Nanobody substitutions against a Pantoea toxin

The target was a toxin from Pantoea, possibly a single domain of it: MTLKISQEAQEDIHDIRRYTAKNWGKAKAIEYILQLQLTMKTLEKSPQLGIERDEIRAGARSFPCGRHIIFYRALADGIVVTAVLGQLQDPKRHL

The starting nanobody, numbered sequentially rather than by an antibody scheme, was: QVQLQESGGGSVQAGGSLTLSCAASGYTSSIRAYGWFRQAPGKENEGVAAIARRIDFTTYADSVKGRFTISRDNAKDTVYLRMNSLKPEDTAIYYCASARSGTMYIDAFDYWGQGTQVTVSS

This is the structural model for those sequences.
């Protein structure tokens, strides 16, 4: 099983950690990053769980996690995460 | 540093259409997302639409879904907001913004334009 994270997606995750720590503290940031990582592990084992997003790129899929959407492609034995992008939300509201 | 300049604002009757444009200049390779925001008189700034620069991912406020379309032309460093079926409550100053992060919260947008007025009369 292979879980790869592109350089761009690693930067997305880094930015998410910094933003979450700034707004809700380090403990919340660690918890949230673990949630993203666990979700990525689930997708590695079951790549078909995400919604097909061929309009972005052939074979692309997306899966929601918290305040973000994980974008990935299936590999022969796992996935590559290509982006982790947020949605329009008021960051001062906790949900 | 990024500079953003909006254009295309104006007055229109309810039900009408307008298209806003925003040209980015400066260090545009750092841009990860564009957003349109608006502020009506006496109200807080709110997100309207955002688009990722790297992939075709868009998000919209519920109040504009189905009526507004965000798009981009990365070769021109330009983002657009096509506004259809305009309502008086869409009256606001509209701001273009860019972010160095794919986190599309209002606080994540680093650079802002000067704004363009959109007025919708009944």
């Amino acid at each position: 099983m292979t879980l790869k994270i592109s350089q761009e997606a690693q930067e997305d995750i880094h930015d998410i950690r910094r933003y979450t720590a700034k707004n809700w503290g380090k403990a919340k940031a660690i918890e949230y990053i673990l949630q993203l990582q666990l979700t990525m592990k689930t997708l590695e084992k079951s790549p078909q769980l995400g919604i097909e997003r061929d309009e972005i790129r052939a074979g692309a899929r997306s899966f929601p996690c918290g305040r973000h959407i994980i974008f990935y492609r299936a590999l022969a034995d796992g996935i590559v995460v290509t982006a982790v992008l947020g949605q329009l939300q008021d960051p001062k509201r906790h949900l | 540093q990024v500079q953003l300049q909006e254009s295309g604002g104006g007055s229109v009757q309810a039900g009408g259409s307008l298209t806003l444009s925003c040209a980015a200049s400066g260090y545009t390779s750092s841009i990860r997302a564009y957003g349109w925001f608006r502020q009506a008189p006496g109200k807080e700034n709110e997100g309207v639409a955002a688009i990722a620069r790297r992939i075709d991912f868009t998000t919209y406020a519920d109040s504009v879904k189905g009526r507004f379309t965000i798009s981009r032309d990365n070769a021109k460093d330009t983002v657009y907001l096509r506004m259809n079926s305009l309502k008086p409550e869409d009256t606001a100053i509209y701001y273009c913004a860019s972010a160095r992060s794919g986190t599309m919260y209002i606080d994540a947008f680093d650079y802002w334009g000067q704004g363009t007025q959109v007025t919708v009369s009944s």

All structures and binding effects described here were computed, not measured.

1. The first candidate changed the nanobody's isoleucine 55 to valine and serine 101 to aspartate. Ile55, in CDR2, had rested against the toxin's Phe71 and Leu85, and Ser101, in CDR3, against its Asp15. The candidate ranked far lower than the starting design, with no reliable binding geometry. Valine may have fallen short of the hydrophobic patch, and aspartate may have been repelled by Asp15.

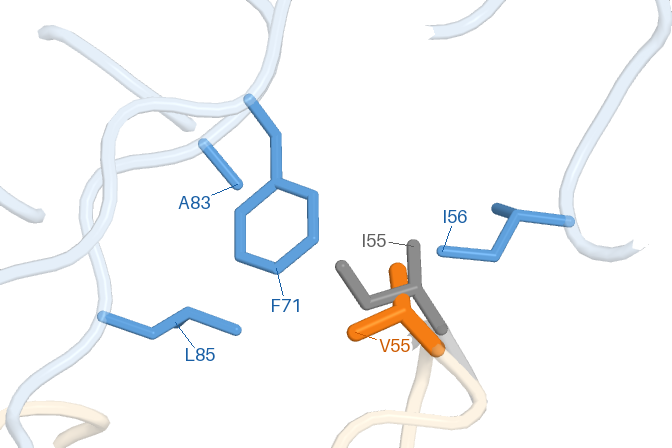
Isoleucine 55 to valine near toxin Phe71 and Leu85, with the old side chain gray, the new one orange and toxin residues blue. Here and below, any dashes link polar atoms that lie close in one sampled model; the description keeps to bonds found in a majority of the models.

2. Two CDR3 substitutions followed, isoleucine 106 to asparagine and aspartate 107 to methionine. Ile106 had made no consistent contact with the toxin, whereas Asp107 had lain against toxin Tyr19. This pair underperformed in silico and could not be placed with confidence. Losing a polar partner for the tyrosine was one possible cause, and disturbing the loop's own packing another.

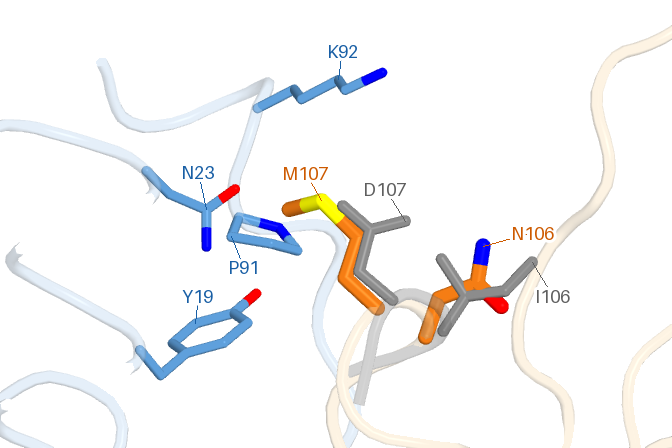
Isoleucine 106 to asparagine and aspartate 107 to methionine, with toxin Tyr19, Asn23 and Pro91.

3. In CDR2, aspartate 56 was changed to phenylalanine and threonine 59 to leucine. Asp56 had only grazed the toxin's Ile56, while Thr59 had met its Gln87 and Leu88. The modelled interface deteriorated, and the nanobody's position became uncertain. Either larger side chain might have crowded the neighboring toxin loops.

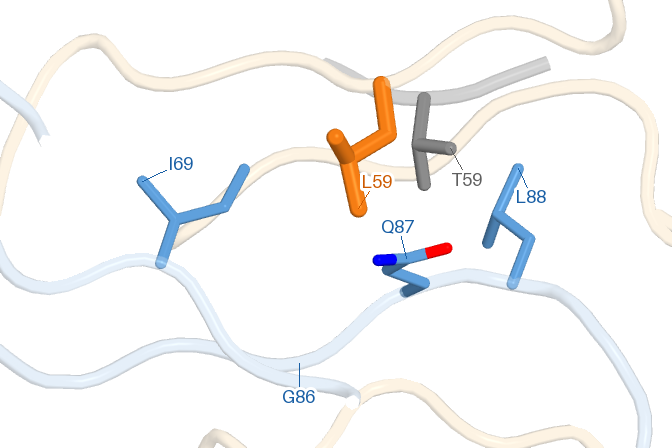
Threonine 59 to leucine beside toxin Gln87 and Leu88.

4. The next candidate combined aspartate 56 to proline with serine 101 to threonine. The original residues had brushed toxin Ile56 and leaned on toxin Asp15, respectively. It outperformed the starting design in silico and became the running best. Pro56 settled against the toxin's Ile56, and Thr101 kept the contact with Asp15. Removing a charge beside a nonpolar residue may have helped, as may adding a methyl group while retaining the hydroxyl at 101.

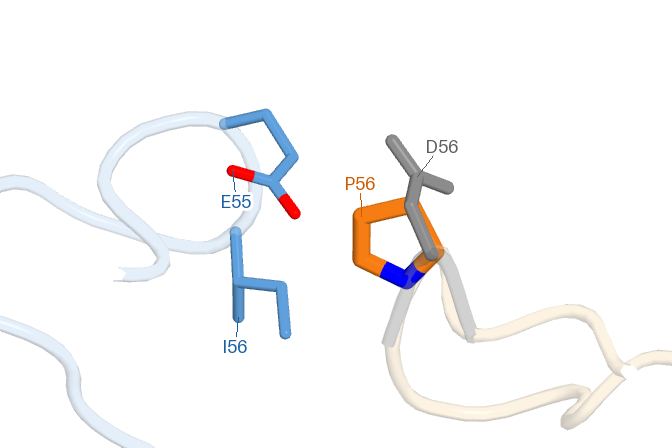
Aspartate 56 to proline near toxin Glu55 and Ile56.

5. Arginine 32 to aspartate, in CDR1, was paired with alanine 50 to methionine, in CDR2. Arg32 had formed a salt bridge with toxin Glu11, and Ala50 had made marginal contact with toxin Leu88. The substitutions were predicted to destabilize the complex severely, leaving no dependable pose. Charge reversal opposite an acidic helix was a likely cause, although methionine's bulk could also have interfered.

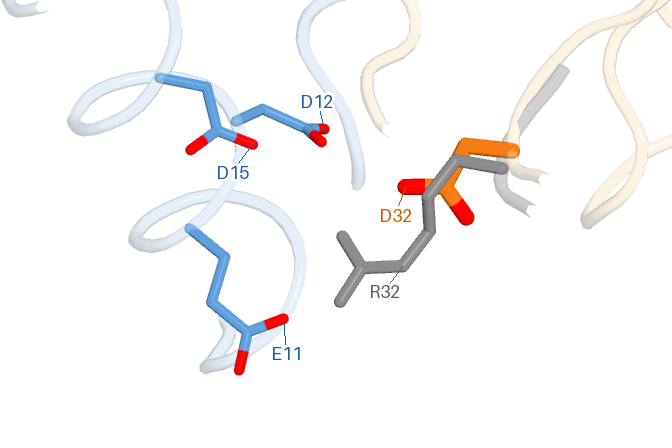
Arginine 32 to aspartate, with toxin Glu11, Asp12 and Asp15.

6. Within CDR3, threonine 101 was changed to phenylalanine and aspartate 107 to glutamate. Thr101 had adjoined toxin Asp15, and Asp107 at this stage only skimmed toxin Tyr19 and Asn23. The candidate ranked lower than the running best. Phe101 still met Asp15, and Glu107 lay against Tyr19 and hydrogen-bonded to it. Elsewhere, however, the nanobody's Arg32 lost its salt bridge to Glu11 and its Ala108 lost contact with Tyr19. The larger residues may have shifted the loops at a cost exceeding the local gain.

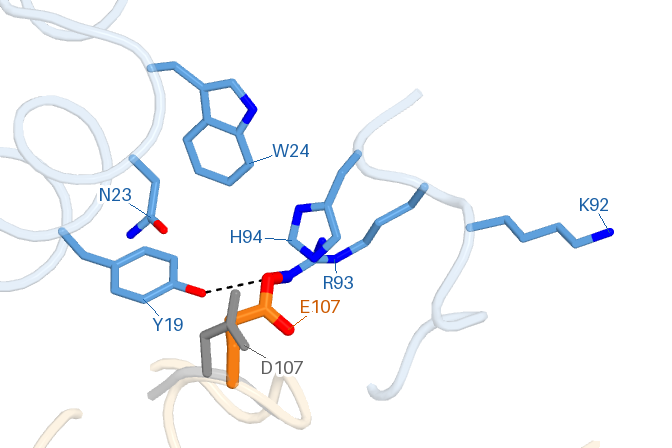
Aspartate 107 to glutamate near toxin Tyr19 and Asn23.

7. Arginine 32 to lysine was tested with proline 56 to glycine. Arg32 had paired with toxin Glu11, and Pro56 had rested on toxin Ile56. The modelled interface improved, and both substitutions were carried forward. Lys32 formed salt bridges with Glu11 and Asp15, while Gly56 had no steady contact and the nanobody's Arg54 lost its salt bridge to toxin Asp12. Lysine may have fitted better between the acidic groups, or glycine may have relaxed the CDR2 turn. Contact from position 56 appeared dispensable.

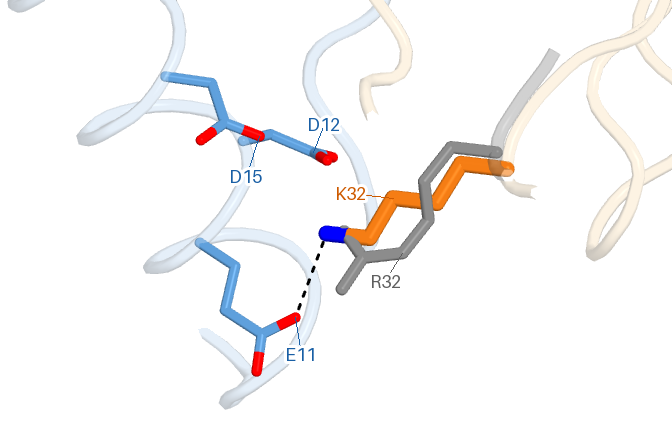
Arginine 32 to lysine, with toxin Glu11, Asp12 and Asp15.

8. This candidate changed lysine 32 to phenylalanine and methionine 104 to phenylalanine. Lys32 had bridged toxin Glu11 and Asp15, and Met104, in CDR3, had covered toxin Gly86. It underperformed badly in silico, and no trustworthy arrangement emerged. An aromatic ring could not replace the lysine's charge, and a rigid ring at 104 may have fitted poorly against the toxin backbone.

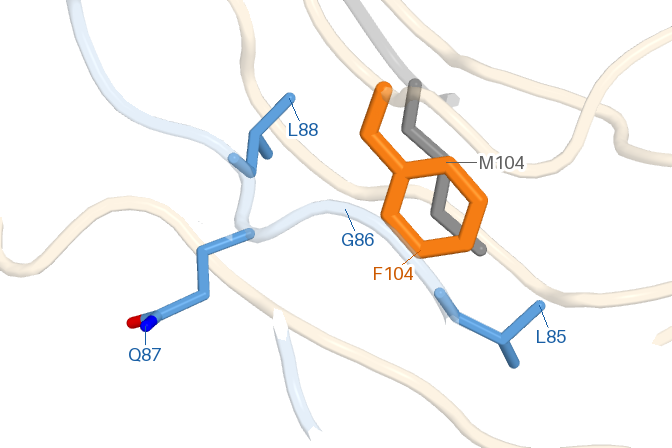
Methionine 104 to phenylalanine beside toxin Gly86 and Gln87.

9. Isoleucine 55 to serine came with tyrosine 105 to glycine. Ile55 had touched the toxin's Ile56, Phe71 and Leu85. Tyr105, in CDR3, had lain against toxin Tyr19 and Gln89 and hydrogen-bonded to the backbone of Arg67. The candidate ranked far below the running best and lacked a well-defined pose. Both substitutions removed substantial nonpolar surface, probably leaving separate parts of the site unfilled.

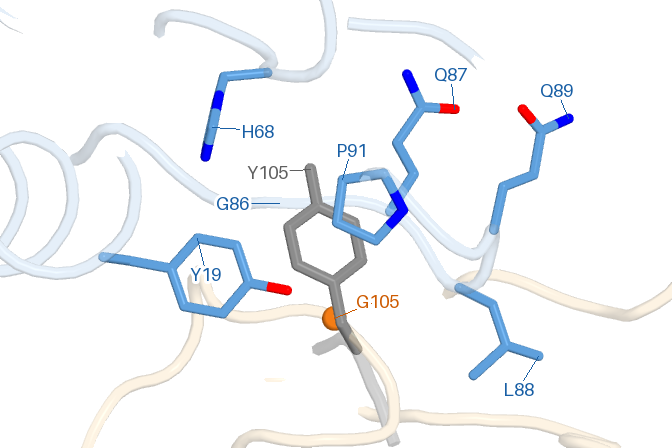
Tyrosine 105 to glycine, superimposed on the earlier design's pose, with toxin Tyr19, Gln89 and Pro91.

10. Adjacent CDR3 residues were altered, threonine 101 to valine and glycine 102 to arginine. Thr101 had contacted toxin Asp15, and Gly102 had shared a backbone hydrogen bond with toxin Gly86. The pair was predicted to destabilize the complex. Val101 stayed against Asp15, while Arg102 reached the toxin's Ala83 and Leu85, formed salt bridges with Glu8 and Asp12, and hydrogen-bonded to the Thr82 backbone. The nanobody's Arg54 lost its own bond to Thr82 and exchanged packing against Glu8 for a salt bridge. Its Thr103 took over the bond to Gly86, and its Lys32 let go of Asp15. The new arginine thus seemed largely to displace existing interactions, although losing the hydroxyl at 101 may also have mattered.

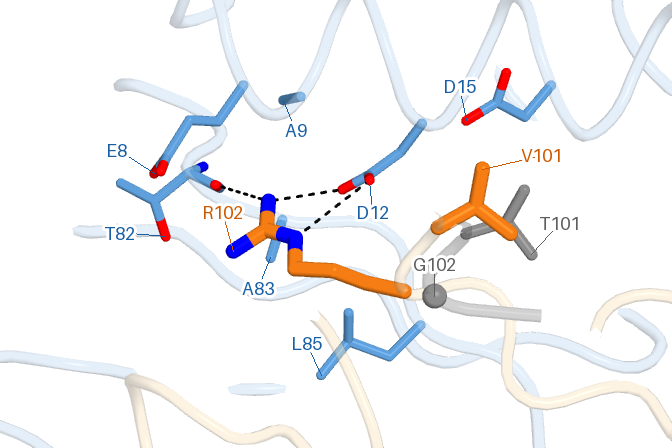
Threonine 101 to valine and glycine 102 to arginine, with toxin Glu8, Asp12, Asp15 and Thr82.

11. Phenylalanine 57 to isoleucine was combined with methionine 104 to leucine. Phe57, in CDR2, had spanned toxin Ile69, Phe71 and Leu85, and Met104 had sat over toxin Gly86. The modelled interface deteriorated sharply, with no convincing placement of the nanobody. Both substitutions preserved hydrophobicity, which pointed to shape. Isoleucine probably could not cover the toxin's strand residues as a flat ring had, though its effect was not isolated.

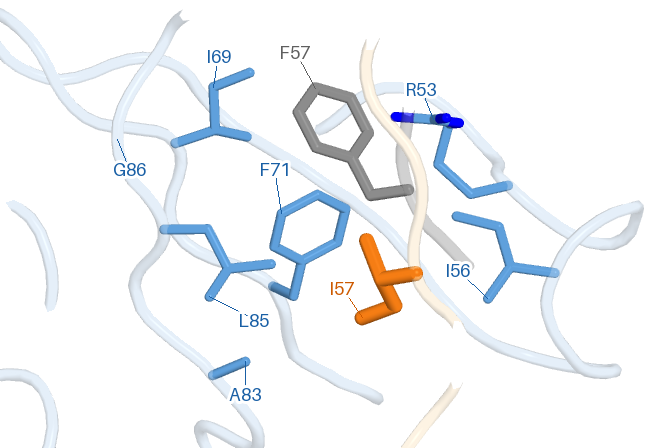
Phenylalanine 57 to isoleucine near toxin Ile69, Phe71 and Leu85.

12. The substitutions here were arginine 54 to histidine and methionine 104 to lysine. Arg54, in CDR2, had run alongside toxin Glu8 and hydrogen-bonded to the Thr82 backbone, while Met104 had contacted toxin Gly86. The candidate ranked much lower, and its binding mode was unresolved. Histidine lacked arginine's reach and dependable positive charge, and lysine may have brought a charge into a spot suited to nonpolar packing.

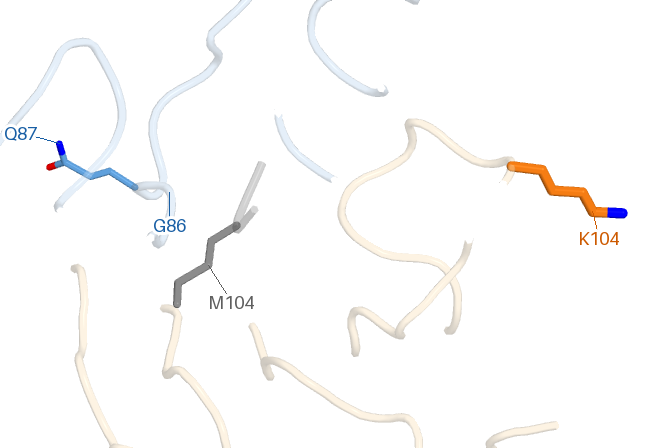
Methionine 104 to lysine, superimposed on the earlier design's pose, with toxin Gly86 and Gln87.

13. Isoleucine 55 to threonine accompanied arginine 100 to leucine. Ile55 had nestled among toxin Ile56, Phe71 and Leu85, whereas Arg100, in CDR3, had scarcely reached toxin Asp15. The pair underperformed in silico by a wide margin and yielded no credible pose. Like valine and serine, threonine may have been too small for the hydrophobic patch. Removing a positive charge near the acidic helix could have added to the loss.

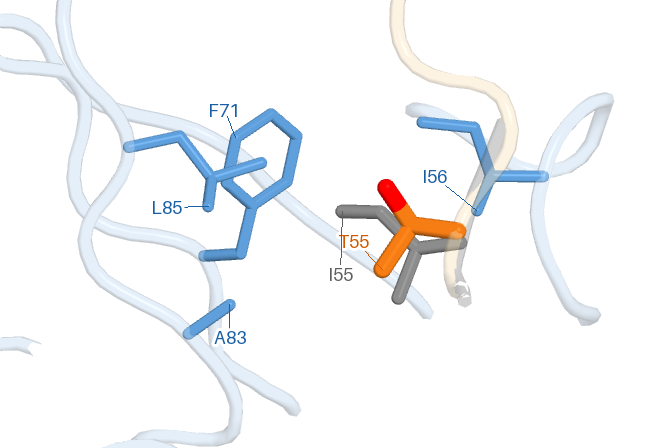
Isoleucine 55 to threonine, with toxin Ile56, Phe71 and Leu85.

14. Two aromatic residues were exchanged, phenylalanine 57 to tyrosine and tyrosine 105 to phenylalanine. Phe57 had covered toxin Ile69, Phe71 and Leu85, and Tyr105 had engaged toxin Tyr19, Gln89 and the Arg67 backbone. The change was predicted to stabilize the complex, giving a new running best. Tyr57 kept the same partners. Phe105 gave up the hydrogen bond and lay among the toxin's Tyr19, Arg67, His68 and Pro91. The ring at 105 apparently mattered more than its hydroxyl, while the contacts showed no specific benefit from the hydroxyl at 57.

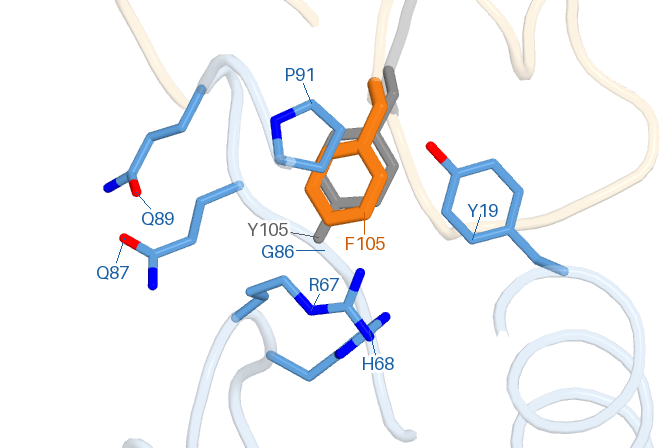
Tyrosine 105 to phenylalanine amid toxin Tyr19, Arg67, His68 and Pro91.

15. In CDR3, threonine 103 was changed to isoleucine and methionine 104 to leucine. Thr103 had touched toxin Tyr19, and Met104 toxin Gly86. This candidate ranked higher and replaced the running best. Ile103 reached toxin Ile16 as well as Tyr19, and Leu104 remained over Gly86, although the nanobody's Phe105 lost contact with His68. Fuller hydrophobic packing against the helix was a plausible explanation. Leucine's acceptance here also suggested that isoleucine at 57 had been the main liability in candidate 11.

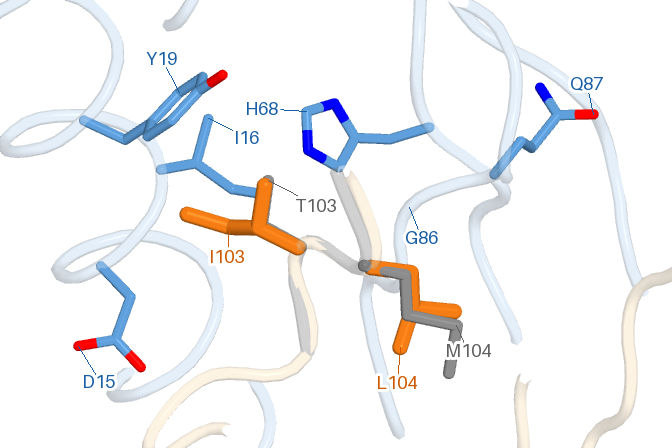
Threonine 103 to isoleucine and methionine 104 to leucine, with toxin Ile16, Tyr19 and Gly86.

16. A reversion, leucine 104 to methionine, was joined by aspartate 107 to leucine. Leu104 had rested on toxin Gly86, and Asp107 by then both abutted and hydrogen-bonded to toxin Tyr19. The modelled interface deteriorated. Met104 retained its contact, but Leu107 only grazed Tyr19 and Asn23. The nanobody's Thr59 gained a hydrogen bond to the toxin's Leu88 backbone, and its Ala108 met Tyr19. These gains apparently did not offset the loss of aspartate's close polar fit, the reversion, or both.

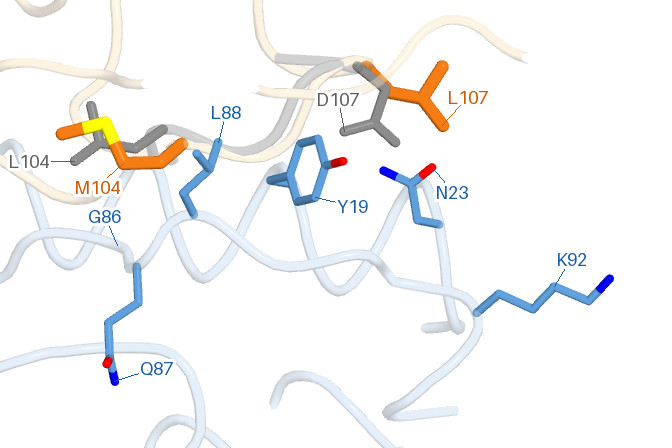
Leucine 104 to methionine and aspartate 107 to leucine, with toxin Tyr19, Asn23 and Gly86.

17. Isoleucine 103 to phenylalanine was paired with phenylalanine 105 to isoleucine. Ile103 had contacted toxin Ile16 and Tyr19, and Phe105 had lain among toxin Tyr19, Arg67, Gln89 and Pro91. The candidate ranked far lower. Phe103 additionally reached Asp15, and the nanobody's Tyr57 met toxin Ile56, but Ile105 retained only Tyr19 and Gln89, and the nanobody's Asp107 lost its hold on Tyr19. Moving the ring probably underfilled one site and may have crowded the other.

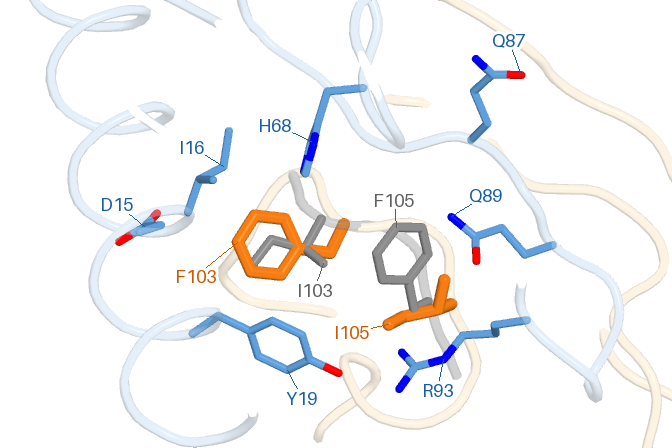
Isoleucine 103 to phenylalanine and phenylalanine 105 to isoleucine, with toxin Asp15, Ile16, Tyr19 and Gln89.

Candidate 15 was the best overall, ranking far higher than the starting design, with a confidently predicted interface. It carried Lys32, Gly56, Tyr57, Thr101, Ile103, Leu104 and Phe105: QVQLQESGGGSVQAGGSLTLSCAASGYTSSIKAYGWFRQAPGKENEGVAAIARRIGYTTYADSVKGRFTISRDNAKDTVYLRMNSLKPEDTAIYYCASARTGILFIDAFDYWGQGTQVTVSS

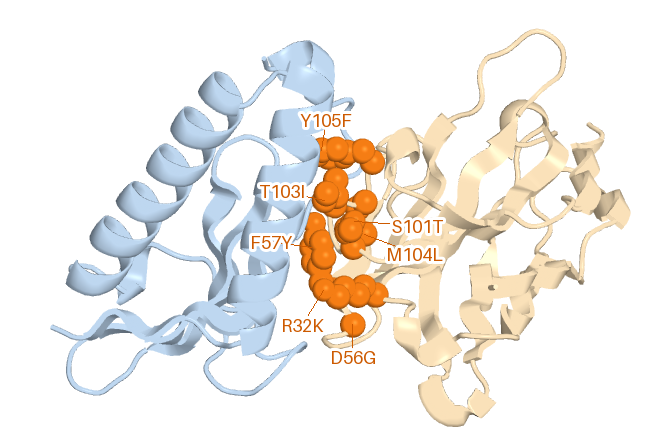
The final complex, with the toxin pale blue, the nanobody pale orange and side chains differing from the start as orange spheres.

Because substitutions came in pairs, individual preferences remained inferences. Opposite the toxin's acidic helix, the predictions favored positive charge: Lys32 paired with Glu11 and Asp15, and Arg54 lay along Glu8 while bonding to the Thr82 backbone. A small hydroxyl-bearing residue at nanobody position 101 suited Asp15. The hydrophobic patch formed by toxin Ile69, Phe71 and Leu85 favored isoleucine at 55 and an aromatic ring at 57, with glycine or proline between them. Nearby, the nanobody's small Ala50, Ala52 and Thr59 fitted against toxin Leu85 and Leu88.

In CDR3, the predictions favored Gly102 bonding to the toxin's Gly86 backbone, Ile103 against Ile16 and Tyr19, leucine or methionine at 104 over Gly86, a ring at 105 between Tyr19 and Pro91, and Asp107 hydrogen-bonding to Tyr19. They argued against acidic residues facing the acidic helix, smaller side chains at 55, loss of either aromatic ring, and bulky additions that gained contacts by displacing established ones.